# Minibinder variants against a Methylobacterium XRE-family regulator

The target was a transcriptional regulator with an XRE-family HTH domain from Methylobacterium, possibly represented by a single domain.

Target sequence: MPERSELPESQESIGRRLRETREAFNLSPREFYEVVGFSKTQLENYEAGRRLMKPAMAVLVINAFPAAKLDFNWLYHGDLAGTSHDFATRIIARRRSERAA

Starting minibinder: MSWEEIFALILSDVEAARRVLMRLVRRSLVPPRFRRKIRRFFRNADKLSKEEIEEKLEFFRRIIEVNRPAQ

A model of the two together, with the target as the first chain:
């Protein structure tokens, strides 16, 4: 069985997917928090898994990139099925590249 | 019009550049708060260096491109 920190709903996993989302758009941390409406500290804490991103904050991410069709299933559970084909393809490609490195 | 042409247009005719860029924004799914960021850029463009203008345009390009409607 996976450790609790490796579960899709853990703060660490949510933070990792937030970083993956930002990187899929080729955005720096500053560019990303400016578009989404986070502070620098909020983004740092979310991506590091130090703080749980509440649903109201997740909505800011979802609304910043409507074409990607981001949703709670992706951010909180790691499920790409509801996201756009282009976004899902970017995530898959980047994950493969990171494993090959 | 290419992004290089928009950059050059800002340096010569800021109002024309604003009209071109806002047309691209209206055809994209860019959210309202990002539209306000672009309008603020045009209000302050005369206070920015050439390098700062180029950096901001590259940022705007990436956001507009990731928010293009599916076609």
């Amino acid at each position: 069985m996976p450790e609790r920190s490796e579960l899709p709903e853990s703060q660490e996993s949510i933070g990792r997917r937030l970083r993956e989302t930002r990187e899929a758009f080729n955005l720096s941390p500053r560019e990303f928090y400016e578009v989404v409406g986070f502070s620098k500290t909020q983004l740092e804490n979310y991506e590091a898994g130090r703080r749980l991103m509440k649903p109201a904050m997740a909505v800011l991410v979802i609304n910043a990139f409507p074409a990607a069709k981001l949703d709670f299933n992706w951010l909180y559970h790691g499920d790409l099925a509801g996201t756009s084909h282009d976004f899902a393809t970017r995530i898959i490609a980047r994950r493969r590249s990171e494993r090959a490195a | 019009m290419s992004w290089e042409e928009i950059f050059a247009l800002i340096l010569s005719d800021v109002e024309a550049a604003r009209r071109v860029l806002m047309r691209l924004v209206r055809r994209s799914l860019v959210p309202p708060r990002f539209r306000r960021k672009i309008r603020r850029f045009f209000r302050n463009a005369d206070k920015l260096s050439k390098e700062e203008i180029e950096e901001k345009l590259e940022f705007f390009r990436r956001i507009i491109e990731v928010n293009r409607p599916a076609q």

All structures and binding effects described here were computed, and none was measured.

## Contacts with target Glu31 to Val35 and Ala64

The first variant combined Pro31Ser, Arg33Met and Asn67Leu. Binder Pro31, in a loop, had rested on target Ala64. Arg33, in the binder's third helix, had hydrogen-bonded to the backbone of target Glu34 and Val35, and Asn67, in its fourth, to that of target Ala64. The swaps were predicted to weaken binding greatly, and no reliable pose emerged. Methionine and leucine side chains cannot donate hydrogen bonds, so the loss of these backbone anchors was a plausible cause.

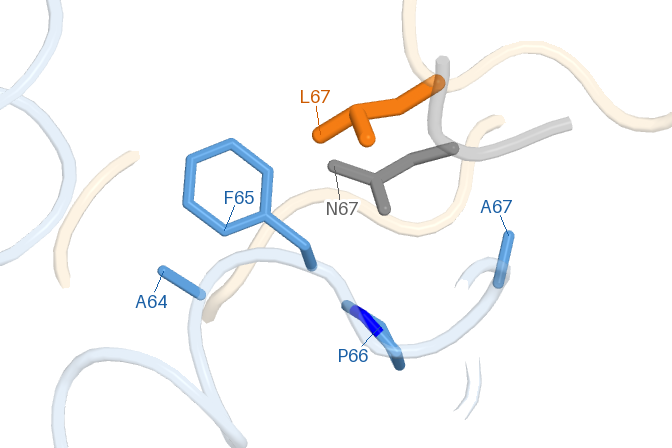
Asn67Leu beside target Ala64, Phe65, Pro66 and Ala67, with the old side chain in gray, the new one in orange and target residues in blue. Only one of the repeated predictions is pictured each time, with dashes for its possible hydrogen bonds; the description keeps to bonds found in a majority of the models.

Arg33Glu, Phe59His and Ile63Tyr again replaced the backbone-binding arginine, along with two fourth-helix residues: Phe59, which lay against target Glu31, and Ile63, which met target Leu27 and Val35. This variant scored far below the parent, still the starting design, and could not be placed with confidence. Glutamate may have been repelled by target Glu34, and tyrosine may have been too large for the isoleucine's space.

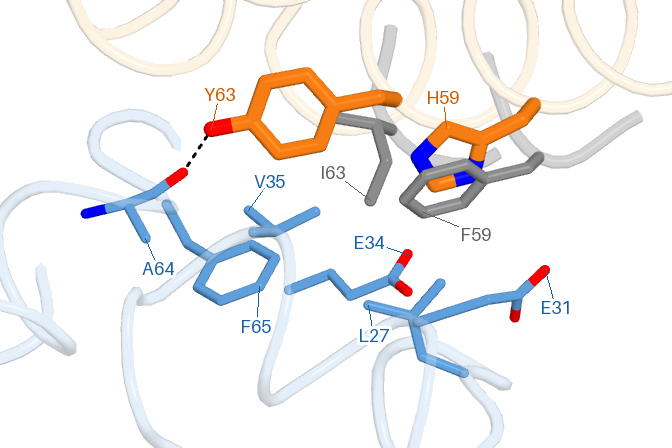
Ile63Tyr and Phe59His near target Leu27, Glu31, Glu34 and Val35.

Phe41Ala, Lys50Pro and Lys56Ala involved little of the binding surface. Binder Phe41 and Lys50 had no steady target contact, and Lys56 only grazed target Glu34. The modelled interaction became much weaker, with no trustworthy pose. The contacts did not explain this, although removing a large aromatic group and putting proline in a helix could have unsettled the binder's own fold.

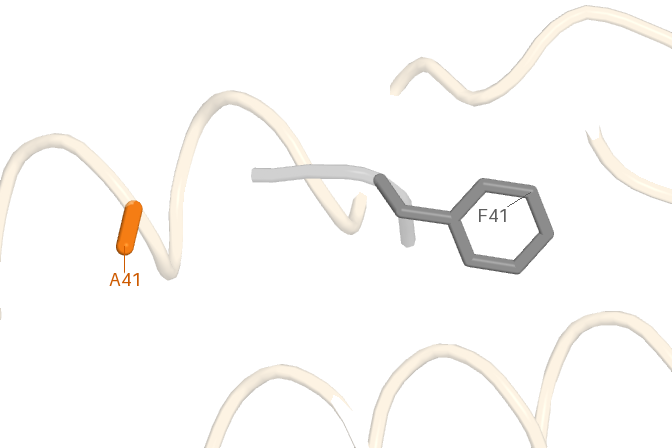
Phe41Ala laid onto the parent's pose, with no target residue close enough to be drawn.

Lys37Leu, Phe59Lys and Ile63Val came next. Lys37, in the binder's third helix, had formed a salt bridge with target Glu34, while Phe59 and Ile63 covered target Glu31, Leu27 and Val35. The result was a much poorer predicted binder whose position was unresolved. Exchanging the ring at 59 for a flexible, charged chain may have broken up the packing, but the swaps were not separated.

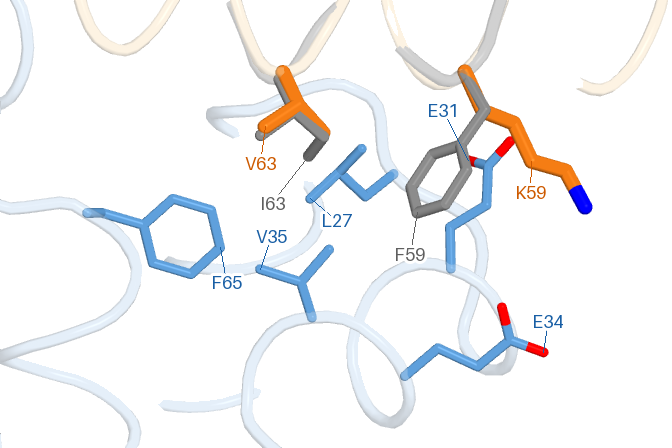
Phe59Lys and Ile63Val laid onto the parent's pose, near target Leu27, Glu31, Glu34 and Val35.

## Binder Arg33 and the surrounding contacts

Arg33Leu, Arg62Asn and Ile63Thr changed both interface arginines and the isoleucine that touched target Leu27 and Val35. Binder Arg62, in the fourth helix, had lain against target Asn26, hydrogen-bonded to its backbone and paired with the charge of target Glu31. By the model, this variant was far less likely to bind, and it had no well-defined pose. Asparagine lacks arginine's reach and charge, and threonine brings a hydroxyl to a nonpolar patch, so several losses may have added up.

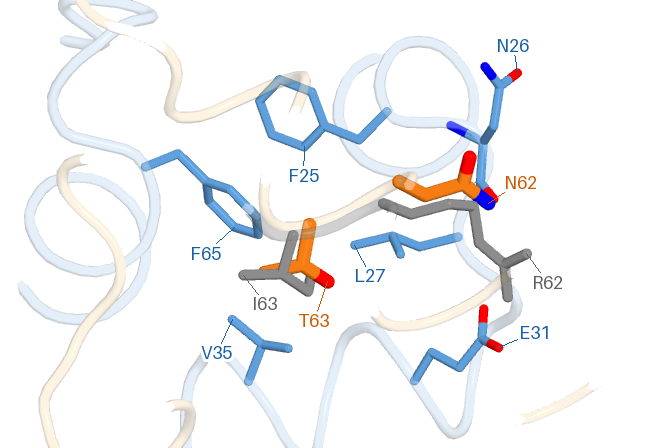
Arg62Asn and Ile63Thr near target Asn26, Leu27, Glu31 and Val35.

Arg33Lys, Lys37Tyr and Phe59His altered the binder residues that touched the backbone of target Glu34 and Val35, the Glu34 side chain and Glu31, respectively. Predicted binding fell sharply, leaving the arrangement uncertain. Keeping a positive charge at 33 was not enough in this combination, perhaps because lysine cannot reproduce the hydrogen bonds of arginine's broad, flat tip.

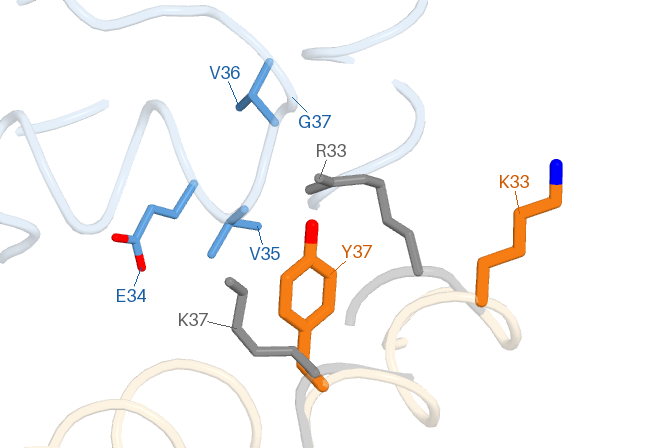
Arg33Lys and Lys37Tyr laid onto the parent's pose, beside target Glu34, Val35, Val36 and Gly37.

Arg33Asn, Phe34Trp and Lys37Asn all lay in the binder's third helix. Binder Phe34 had leaned on target Val35, alongside the backbone bonds of Arg33 and the salt bridge of Lys37. The variant scored below the parent, though less drastically than the earlier ones, and also lacked a dependable pose. The short asparagines may have failed to reach the target. The starting design remained the parent.

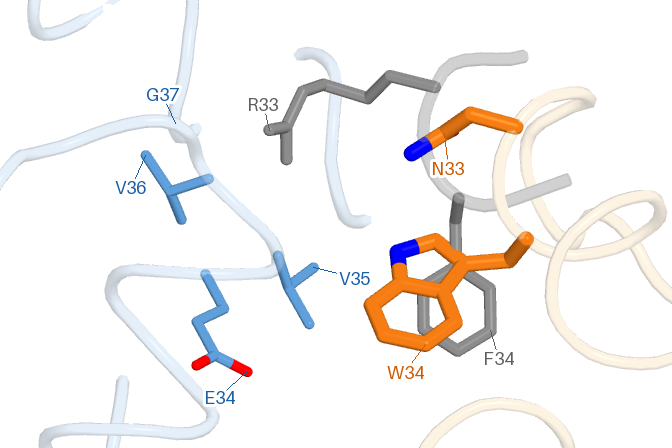
Arg33Asn and Phe34Trp beside target Glu34, Val35, Val36 and Gly37.

## Binder positions 63 and 29

Arg18Glu and Glu54Arg reversed two binder charges that had no steady target contact, and Ile63Val shortened the side chain facing target Leu27 and Val35. Together they were predicted to strengthen binding, and the variant became the parent. Val63 only brushed those target residues, while binder Asn67 gained packing on target Phe65. In this pose binder Phe59 covered target Leu27 and Val35 as well as Glu31, whereas Arg33 and Lys37 touched the target only lightly. The smaller valine may have let the fourth helix settle differently, but the charge reversals, though still out of contact, could also have contributed.

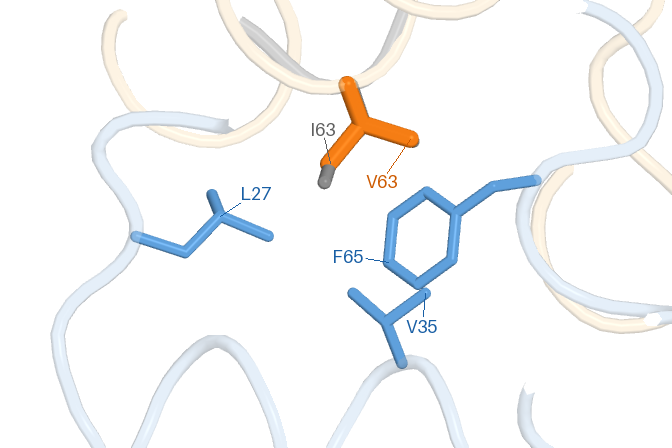
Ile63Val near target Leu27, Val35 and Phe65.

Leu24Val and Arg26Asp, at second-helix binder positions without steady target contact, were combined with Leu29Tyr, at a loop position that rested on target Ala67. The modelled interaction got weaker. Tyr29 kept that contact, and Val24 and Asp26 made none, but binder Lys56 now lay near target Arg30. Repulsion between these like charges may have played a part, as may the poor helix-forming tendency of valine and aspartate.

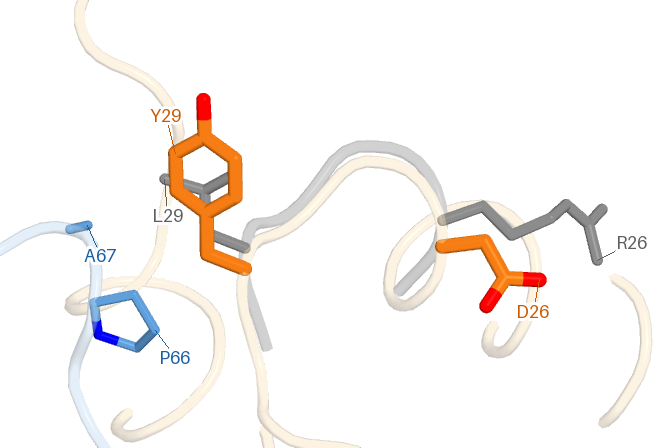
Leu29Tyr and Arg26Asp with target Pro66 and Ala67.

## Binder Phe59 and the surrounding contacts

In the variant carrying Arg33Pro, Phe59Tyr and Arg62Met, binder Arg33 had been skimming target Val36 and Gly37, Phe59 had covered target Leu27, Glu31 and Val35, and Arg62 had held target Asn26 and Glu31. It was a far poorer predicted binder, with no credible pose. Methionine could supply neither the salt bridge nor the hydrogen bond of Arg62, and proline may have distorted the third helix.

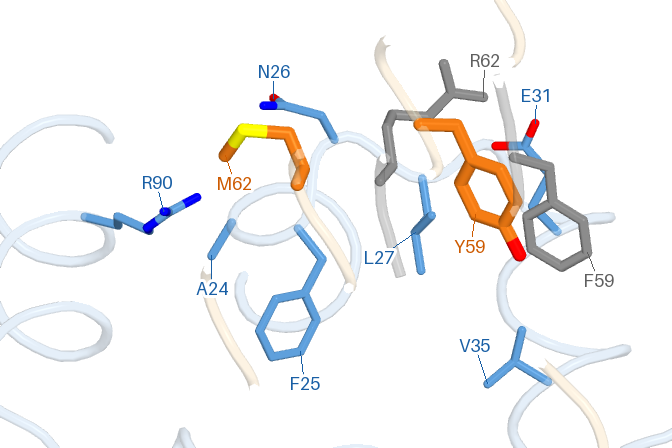
Arg62Met and Phe59Tyr near target Asn26, Leu27, Glu31 and Val35.

Arg33Val, Phe59Tyr and Asn67His revisited two of those positions and added binder Asn67, which by then hydrogen-bonded to the backbone of target Ala64 and Ala67 and sat against target Phe65. The variant scored well below the parent, by a large margin, and its placement was uncertain. Histidine may not have matched the amide's geometry, and the tyrosine hydroxyl, common to this variant and the previous one, may have fitted poorly at a largely nonpolar contact.

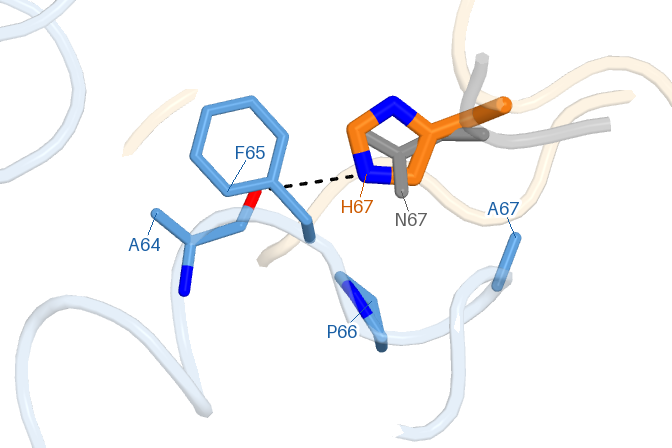
Asn67His beside target Ala64, Phe65, Pro66 and Ala67.

Lys37Leu and Lys56Ala replaced two binder lysines that made only glancing contact with target Glu34, while Phe59Ala removed the ring spanning target Leu27, Glu31 and Val35. The model judged binding much less likely and settled on no clear pose. Loss of the ring was the most natural explanation, since alanine would leave that surface uncovered.

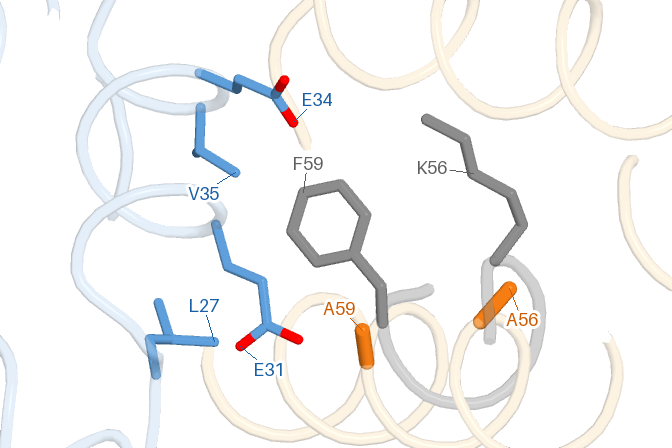
Phe59Ala and Lys56Ala near target Leu27, Glu31, Glu34 and Val35.

## The binder's third helix

Lys37Leu, again replacing the light touch on target Glu34, was next joined by Lys47Arg and Glu58Gly, at binder positions without steady target contact. The modelled interaction grew stronger, and all three swaps were carried forward. Leu37 packed against target Glu34 and Val35, while binder Arg33 gained contact with target Gly37, and binder Val63 with target Leu27. Arg47 and Gly58 stayed out of contact. Leucine probably suited the valine and the nonpolar stem of the glutamate, though its effect was not isolated. Both earlier variants containing it had also lost Phe59, which pointed to that loss as their likelier problem.

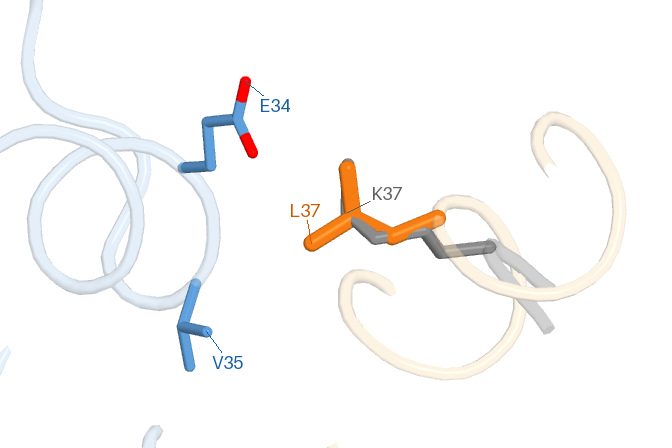
Lys37Leu beside target Glu34 and Val35.

Phe34Ala removed a binder ring that now only grazed target Val35. It came with Arg43Lys and Ile64Val, at binder positions with no steady target contact. This variant scored above the parent and replaced it. None of the new side chains touched the target steadily. Binder Pro31 gained packing on target Pro66 as binder Leu29 lost it, binder Val63 lost its packing on target Leu27, and binder Asn67 lost its hydrogen bond to target Ala64. These shifts did not readily explain the gain, but the ring at 34 appeared dispensable in this setting.

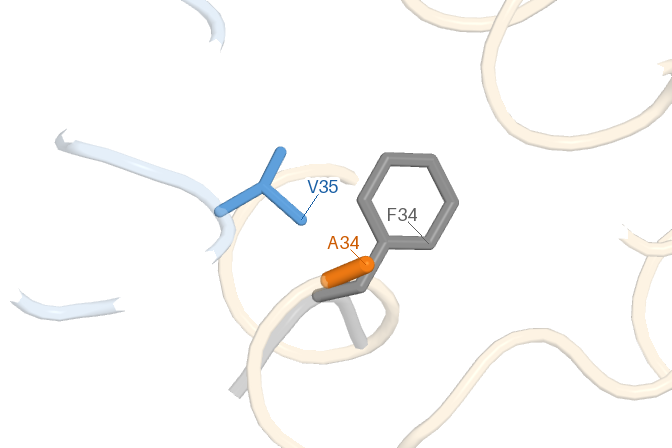
Phe34Ala near target Val35.

## Contacts with target Phe65 to Ala67

Arg26Asp and Leu29Tyr were tried on the new parent, this time with Asp46Arg. Of the old binder residues, only Leu29 had a steady contact, with target Ala67. The swaps were predicted to weaken binding. Tyr29 reached target Pro66 as well as Ala67, but binder Pro31 lost its contact with Pro66, and Asp26 and Arg46 made none. The larger ring may have displaced the loop, although Arg26Asp accompanied it in both variants and could equally have been responsible.

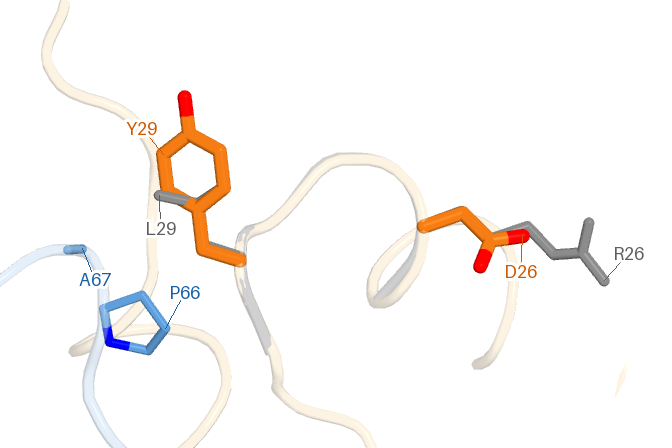
Leu29Tyr and Arg26Asp shown with target Pro66 and Ala67.

Glu55Ile, Val66Ile and Asn67Leu all lay in the binder's fourth helix. Glu55 had no steady contact, Val66 sat against target Phe25 and Phe65, and Asn67 lightly touched target Ala64 through Ala67. This was a much poorer predicted binder, for which no convincing pose was found. Isoleucine may have crowded the two phenylalanines, and leucine would have placed a nonpolar group beside the target's polar backbone.

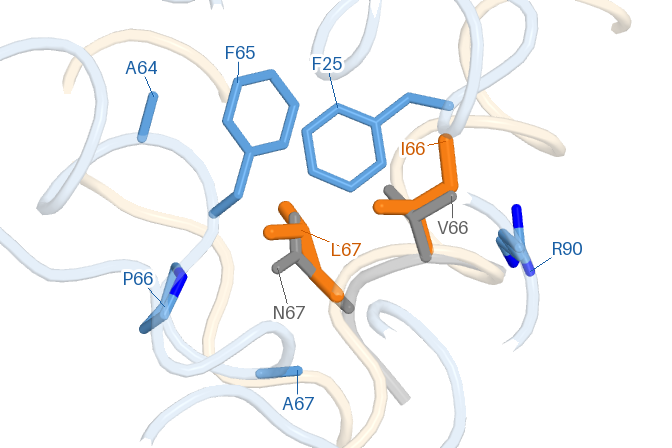
Val66Ile and Asn67Leu near target Phe25, Ala64, Phe65, Pro66 and Ala67.

## What the target asks of a binder

The best design carried Arg18Glu, Phe34Ala, Lys37Leu, Arg43Lys, Lys47Arg, Glu54Arg, Glu58Gly, Ile63Val and Ile64Val. It was a far better predicted binder than the starting design, and its interface was modelled with confidence.

Final sequence: MSWEEIFALILSDVEAAERVLMRLVRRSLVPPRARRLIRRFFKNADRLSKEEIREKLGFFRRVVEVNRPAQ

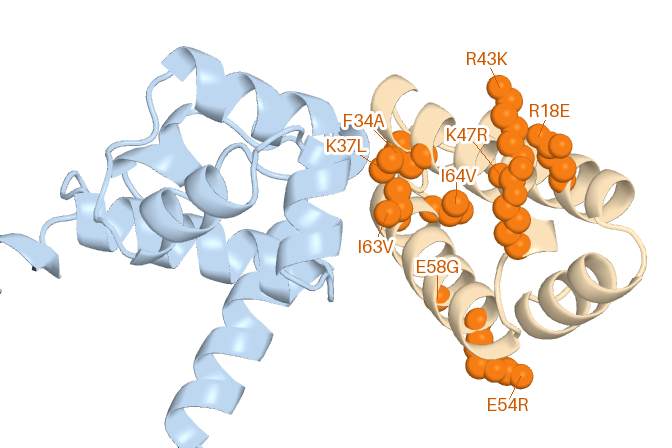
The final complex, with the target in pale blue, the binder in pale orange and side chains that differ from the start as orange spheres.

The predictions favored nonpolar cover for target Val35 and its neighbors: phenylalanine at binder position 59 over target Leu27, Glu31 and Val35, and leucine at 37 against target Glu34 and Val35. Binder Val66 met target Phe25 and Phe65, while the binder's Leu29 and Pro31 covered target Ala67, Ala64 and Pro66. Two arginines supplied the polar anchors, with binder Arg33 bonding to the backbone of target Glu34, and binder Arg62 engaging the backbone of target Asn26 and the charge of Glu31. Smaller side chains were accommodated at binder positions 34 and 63, and a salt bridge from 37 was not required.

The predictions argued against replacing binder Arg33, Phe59, Arg62 or Asn67, against pairing Arg26Asp with Leu29Tyr, and against changes likely to disturb the binder's fold. Because every variant combined several swaps, these preferences remained inferences from combinations, with no single residue tested alone.